User: How can a nanobody grip a surface where oily side chains lie among charged ones, covering the first without stranding the second? The target is an Ada DNA repair metal-binding domain-containing protein from bacteria.

Target sequence: MIRHTALDRSLLHRLLRQKKLTLGGNRNLRIYGRLDCRAGKRMNVENRVFFADEAEALANGYRPCAVCMPAAYRRWLRHQ

Starting nanobody: QVQLQESGGGLVQPGGSLRLSCAASGSIFRIQMMGWYRQAPGKQREPVAISIETRPPFYAEPVKGRFTISRDNAQNKVYLQMNSLKPEDTAVYYCWLLDAGLEKNSWGQGTQVTVSS

Co-folded model of the target and the binder:
Amino acid sequence: MIRHTALDRSLLHRLLRQKKLTLGGNRNLRIYGRLDCRAGKRMNVENRVFFADEAEALANGYRPCAVCMPAAYRRWLRHQ
Amino acid sequence: QVQLQESGGGLVQPGGSLRLSCAASGSIFRIQMMGWYRQAPGKQREPVAISIETRPPFYAEPVKGRFTISRDNAQNKVYLQMNSLKPEDTAVYYCWLLDAGLEKNSWGQGTQVTVSS
Repeated sequence: MIRHTALDRSLLHRLLRQKKLTLGGNRNLRIYGRLDCRAGKRMNVENRVFFADEAEALANGYRPCAVCMPAAYRRWLRHQ
Repeated sequence: QVQLQESGGGLVQPGGSLRLSCAASGSIFRIQMMGWYRQAPGKQREPVAISIETRPPFYAEPVKGRFTISRDNAQNKVYLQMNSLKPEDTAVYYCWLLDAGLEKNSWGQGTQVTVSS
């Protein structure tokens, strides 16, 4: 899990382009989602984190976004 | 709180090789990323090669196939093997790391690499 504020813009853009980071999250809400999620657009940068994949997000105690990842969210609910 | 010490820079002819080393010390919890940026004269500092915890390394496009990053987790060291060096590789190379415990990054002082005839 990497905070947005820990990466300069150049490195972040290159990591995203090379698929080293594929998911975003809100560290305050403990929710992860797709990088293009509309709910993420209103997030304060201080709350934004990035994950390599879903396994990393789940291991850090984040749940799927119910809006942009509804199937993943329903699976997560069944295991609570 | 983290100190980075670089070594291995120098002057080399085109087509030559250099190996850069960087050692991290101080209050280290878990290094998430560690690697190298460079800054050529009159240019912005740019990422070159980054070792990523549990992932394949990042390489900038101009260095793919020529540069290899490796990491010694036990000693908190990273190495950059630079082969087939070109004049365009001339820059100050900075060690960089991101520690999970601090959620911030640290920079070395830089080491000069000059590729010239």

Expert: It needs both shape fit and compatible charges. The starting model covers the target's N-terminal region, including nonpolar I2, L7, L11 and L15 and charged R3, D8 and R14. All structures and outcomes here are computed rather than measured. Numbering runs sequentially along each chain, without an antibody scheme. Every replacement is in the binder, and each design is compared with the parent sequence, the best so far.

User: What happens with W96V and E103W?

Expert: The pair is predicted to be very harmful. In the parent sequence, CDR3's W96 rests on target L7 and L11, and E103 forms a salt bridge with target R3. Valine is much smaller and tryptophan is uncharged, but the design has no reliable pose, so its contacts are unknown.

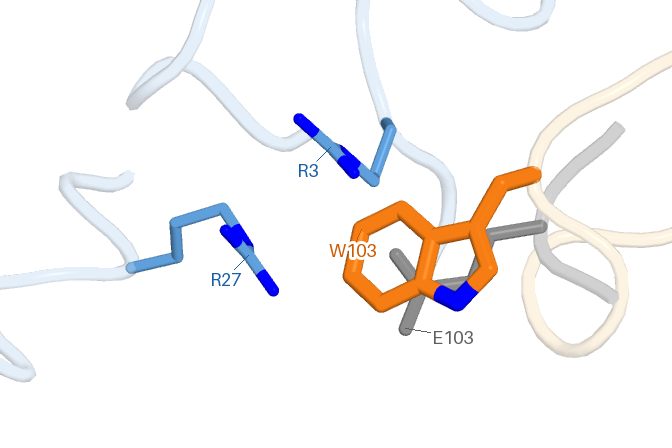
E103W laid onto the earlier pose near target R3 and R27, with the old side chain gray, the new one orange and target residues blue. These views use one predicted model apiece and draw its polar contacts as dashes; some don't hold up in repeat predictions, and the text doesn't count them.

User: And I52L with T54Y, in CDR2?

Expert: These are predicted to be helpful. Leucine keeps isoleucine's contact with target K20 and also reaches L15. Tyrosine lies against target E56, where threonine has no steady partner. The wider coverage may outweigh a lost salt bridge between binder R55 and target D53. Both replacements enter the parent sequence.

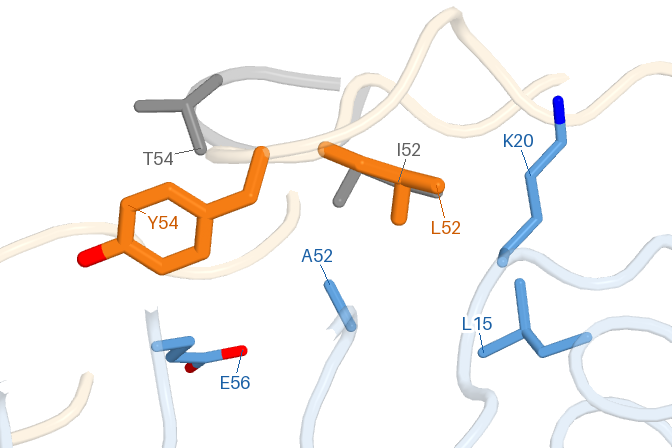
I52L and T54Y with target L15, K20, A52 and E56.

User: What about F58Q plus N105S?

Expert: The prediction is very harmful, and the pose changes. F58 originally covers target R14, L15 and Q18; glutamine instead meets the target's N-terminus. Position 105 trades a hydrogen bond to target A6's backbone for bonds to D53. Losing the aromatic ring may unseat the binder, though neither replacement is isolated.

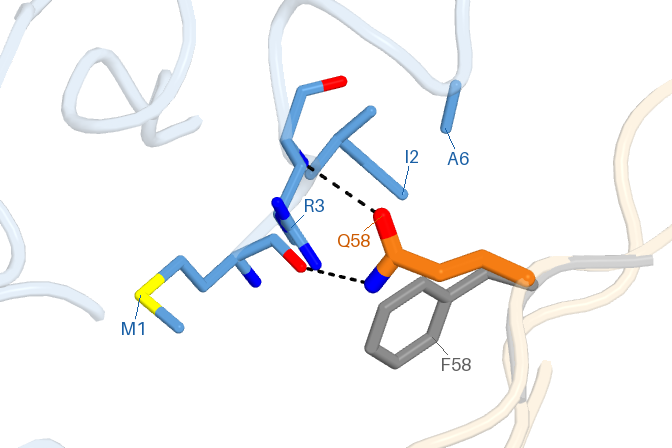
F58Q, with the old binder laid onto the new pose, near target M1, I2, R3 and A6.

User: How does Q32E fare with L52F?

Expert: This design is also predicted to be very harmful. Glutamate retains glutamine's hydrogen bond to target M1's backbone but brings negative charge near target E56. Phenylalanine touches target L15 and K20 as leucine does, while binder M33 loses L15. Repulsion or crowding could be responsible.

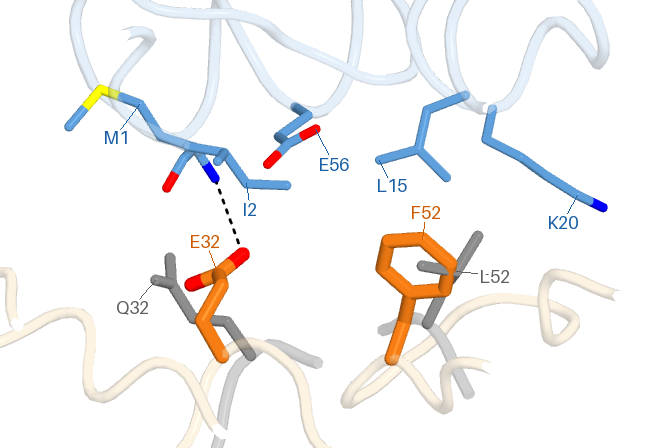
Q32E and L52F with target M1, I2, L15, K20 and E56.

User: What does L98G do?

Expert: It is predicted to be severely harmful. Leucine sits against target I2 and A6, whereas glycine has no steady contact. Binder Q32 and M33 also lose contacts, suggesting that a side chain here supports the surrounding fit.

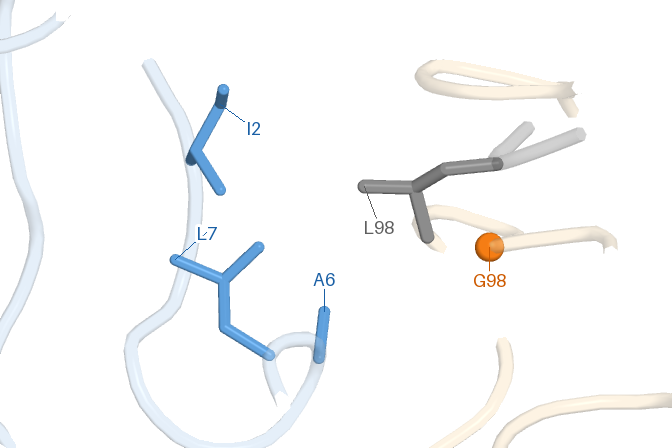
L98G beside target I2, A6 and L7.

User: And Q32E alone?

Expert: Even alone, it is predicted to be very harmful. The contacts with target M1 and I2 survive, but the new carboxylate lies near target E56. Acid facing acid plausibly contributes to the penalty.

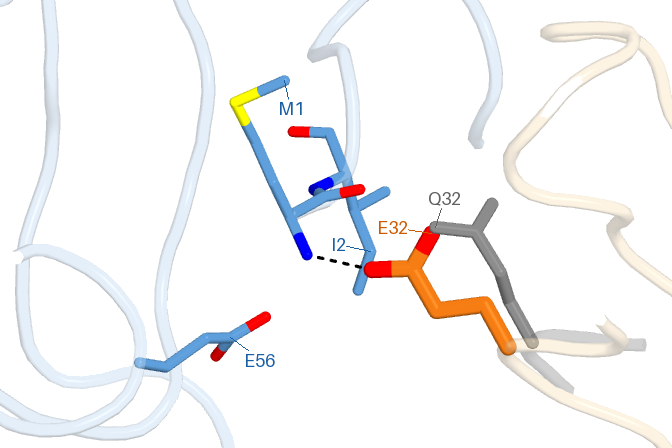
Q32E near target M1, I2 and E56.

User: What comes of F29S with L98Y?

Expert: Together they are predicted to be helpful, and both are carried forward. Position 29 has no steady target contact before or after. Tyrosine keeps leucine's contact with target A6 but gives up I2. Elsewhere, binder F58 gains target L11 and R55 bonds to target K20's backbone, while other contacts fade, so the cause is unclear.

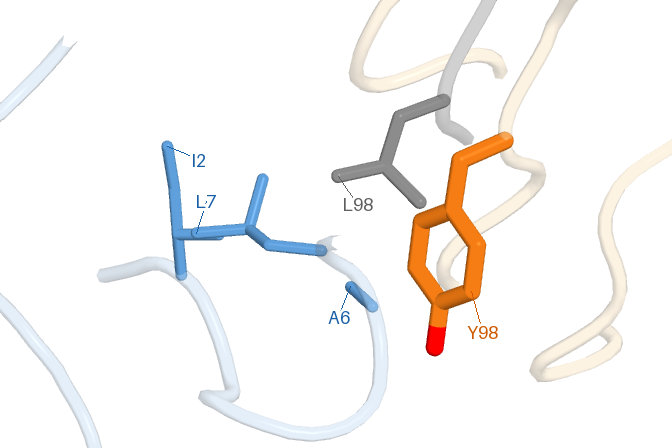
L98Y beside target I2, A6 and L7.

User: On this parent sequence, what about Q32E with L102I?

Expert: That combination is predicted to be harmful. Glutamate touches target I2 but lacks glutamine's bond to the M1 backbone. Neither residue at 102 holds a steady contact. No close approach to target E56 appears here, so repulsion may be only part of glutamate's trouble.

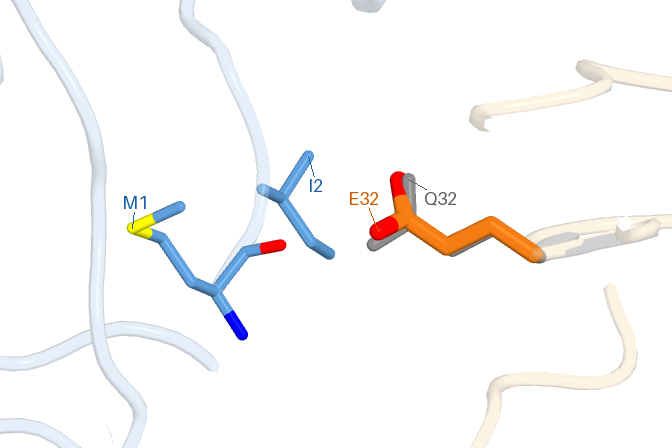
Q32E with target M1 and I2.

User: How about N105P?

Expert: Proline is predicted to be harmful. It touches target A6, where asparagine now has no steady contact, but salt bridges from binder E46 to target R14 and binder R55 to target E56 disappear. Its rigid backbone may shift the fit.

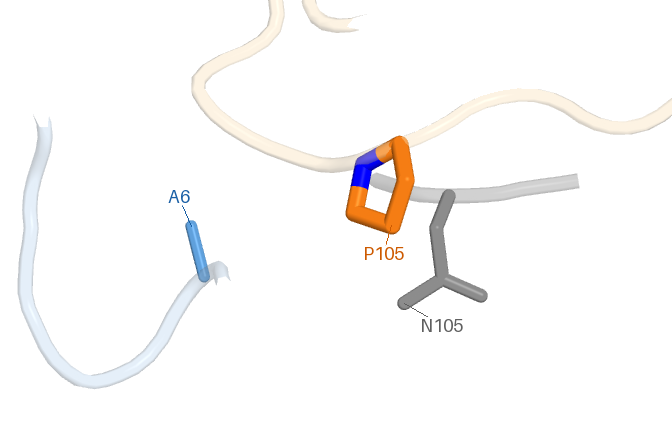
N105P next to target A6.

User: Does E103D matter?

Expert: It is predicted to be harmless, leaving the outcome about level. The shorter acid still pairs with target R3, suggesting that charge matters more than reach. The parent sequence keeps glutamate.

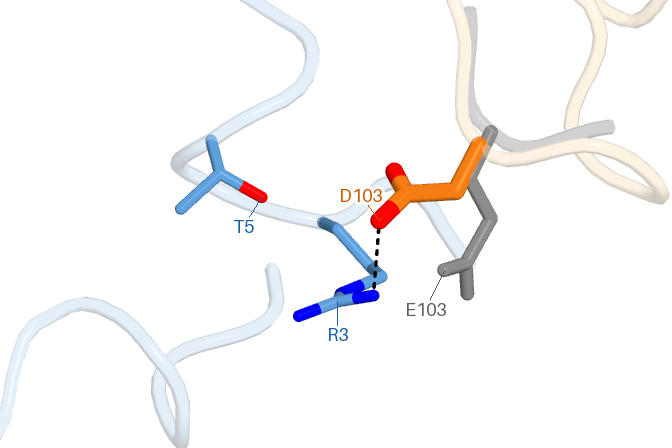
E103D with target R3 and T5.

User: What about R55K and Y98F?

Expert: The pair comes out as harmful in the prediction. Arginine touches target I2 and A52, bonds to K20's backbone and pairs with E56; lysine merely rests on K20 and A52. Phenylalanine still meets target A6, without tyrosine's hydroxyl. The lost polar bonds may matter, but either replacement could be responsible.

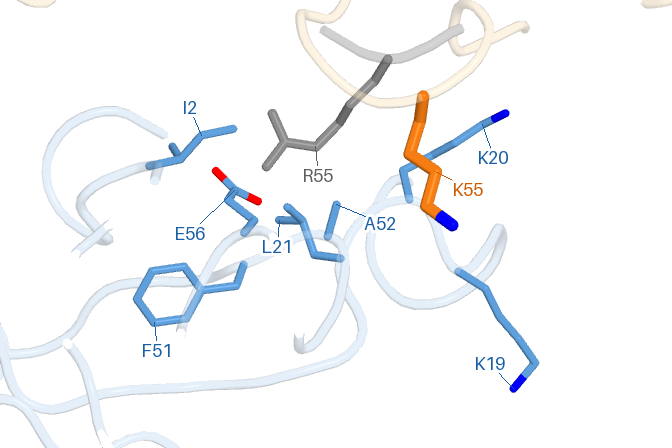
R55K among target I2, K20, A52 and E56.

User: And Q32L with Y59L?

Expert: These are predicted to be strongly harmful. Leucine 32 lies against target M1 and I2, but its side chain cannot form glutamine's hydrogen bond. Position 59 keeps its bond to target Q18, made through the binder's backbone. Added oily contact may be a poor exchange at 32, though the effects are not separated.

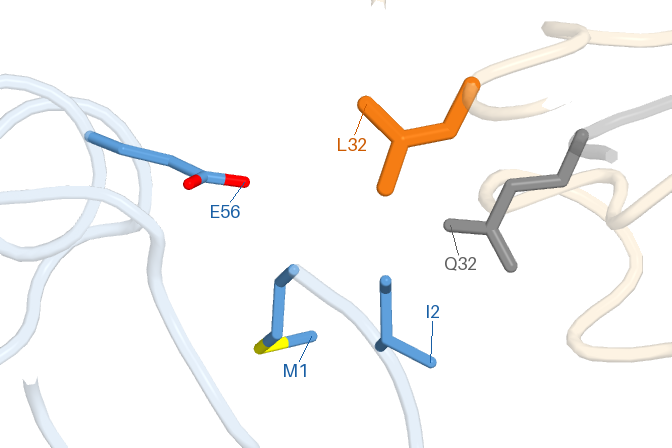
Q32L near target M1, I2 and E56.

User: What does P57W do?

Expert: This replacement is predicted to be helpful and joins the parent sequence. Proline only grazes target K20. Tryptophan spreads across I2, L15 and K20, and its backbone hydrogen-bonds to K20. Covering those leucine, isoleucine and lysine carbons with a broad ring apparently outweighs binder R55's lost hydrogen bond and salt bridge.

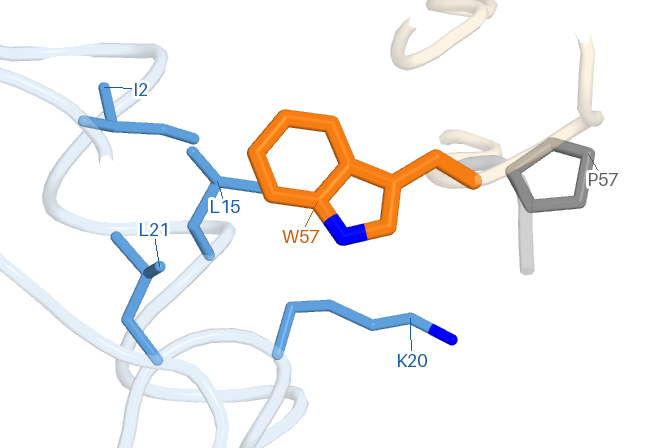
P57W with target I2, L15, K20 and L21.

User: How do F58W and Y98H fare?

Expert: The prediction is harmless, with no clear gain, so neither is kept. Tryptophan retains phenylalanine's contacts with target R14, L15 and Q18, losing L11 but hydrogen-bonding to Q18. Histidine meets target A6 as tyrosine does. Both positions seem to tolerate another ring, at least together.

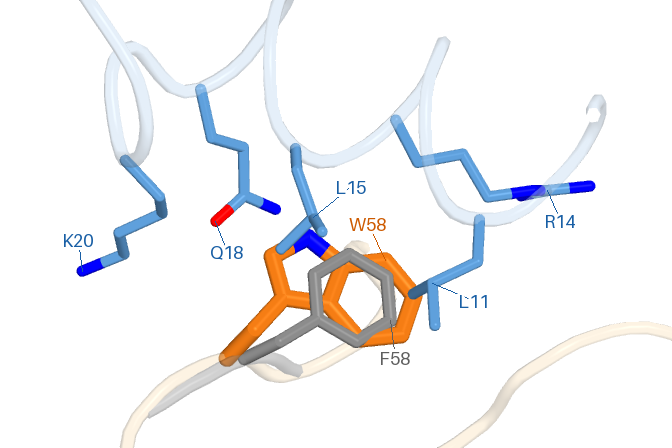
F58W against target L11, R14, L15 and Q18.

User: What about M33I with Y59F?

Expert: They are predicted to be harmful. Methionine spans target I2 and L7, while shorter, branched isoleucine reaches only I2. Position 59 still bonds through its backbone to target Q18, but binder W57 loses its bond to K20. Reduced reach at 33 is one possible cause.

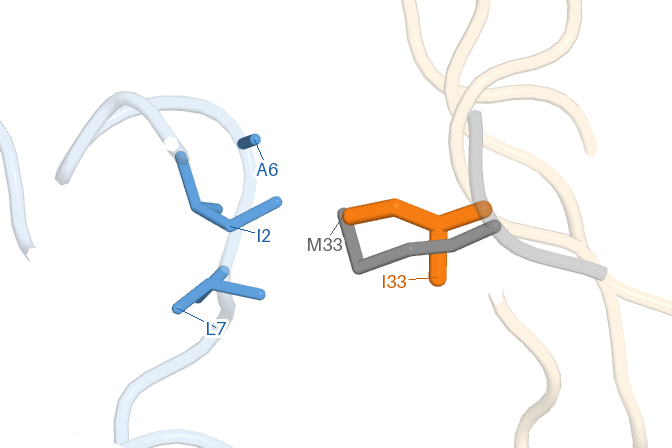
M33I near target I2, A6 and L7.

User: And I50V?

Expert: Valine is predicted to be harmless. It settles against target L11, which isoleucine only brushes, but the outcome hardly changes and the parent sequence stays.

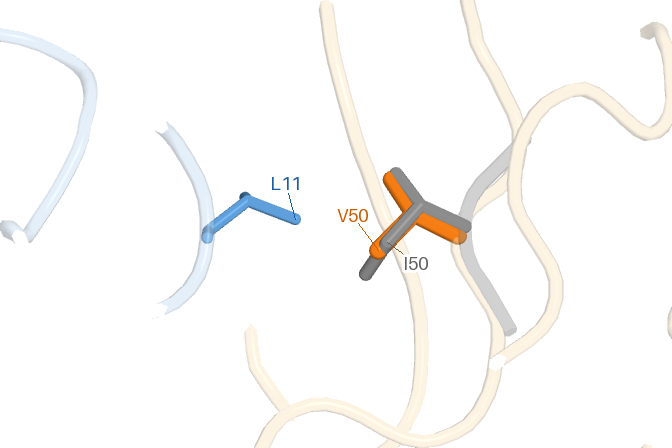
I50V beside target L11.

User: What happens with Q32D and W57E?

Expert: The design is predicted to be very harmful. Aspartate loses glutamine's bond to target M1 and sits near E56. Glutamate abandons tryptophan's contacts with target I2 and L15 and scarcely reaches K20, forming no salt bridge despite the opposite charge. Repulsion and lost nonpolar coverage may both contribute.

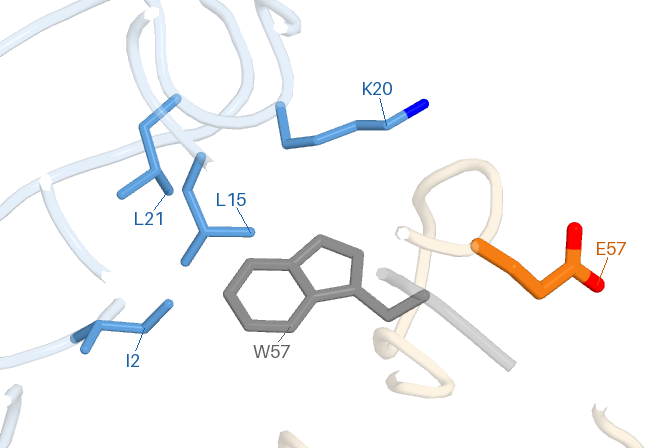
W57E with target I2, L15, K20 and L21.

User: What about Y98L?

Expert: Returning to leucine is predicted to be harmful. Both residues touch target A6, so the contacts do not explain it. Still, this lone replacement favors tyrosine, suggesting that it contributes to the earlier gain with F29S.

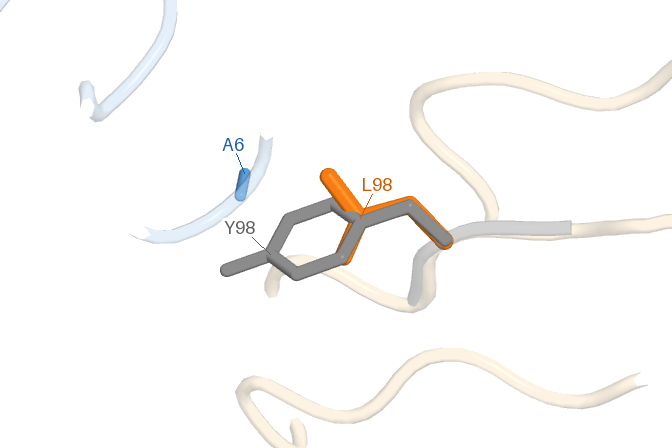
Y98L next to target A6.

User: Which design is best overall?

Expert: The one carrying F29S, I52L, T54Y, P57W and L98Y. It is predicted to be far better than the start, with a confidently modelled interface.

Final sequence: QVQLQESGGGLVQPGGSLRLSCAASGSISRIQMMGWYRQAPGKQREPVAISLEYRPWFYAEPVKGRFTISRDNAQNKVYLQMNSLKPEDTAVYYCWLYDAGLEKNSWGQGTQVTVSS

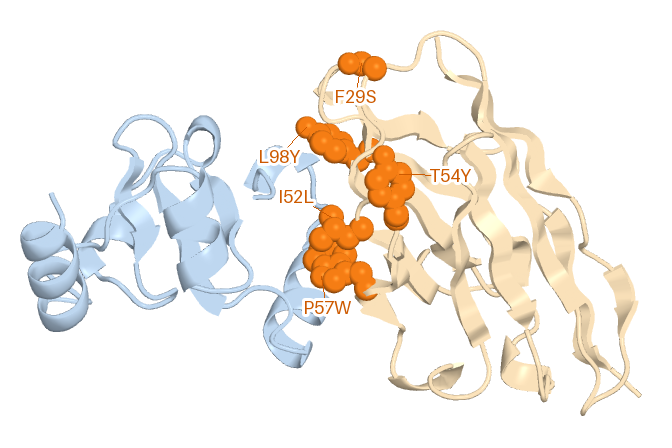
The whole final complex, with the target pale blue, the binder pale orange and side chains that differ from the start as orange spheres.

User: What does this target want from a binder?

Expert: The predictions favor broad nonpolar coverage edged by matching polar groups. Aromatic rings suit binder positions 57 and 58, over target I2, L11, L15 and the carbon chains of R14 and K20. Binder M33 reaches target I2 and L7, W96 covers L11, and Y98 meets A6.

Around that core, they favor neutral glutamine at 32 for target M1's backbone and either acid at 103 for R3. Binder Y37, E46 and E61 also pair with target D8, R14 and Q18 respectively, though none is varied.

They disfavor an acid at 32, glycine or leucine in place of Y98, and proline at 105. Designs that remove the rings at 57, 58 or 96 also fare badly in the predictions, although each carries a second replacement.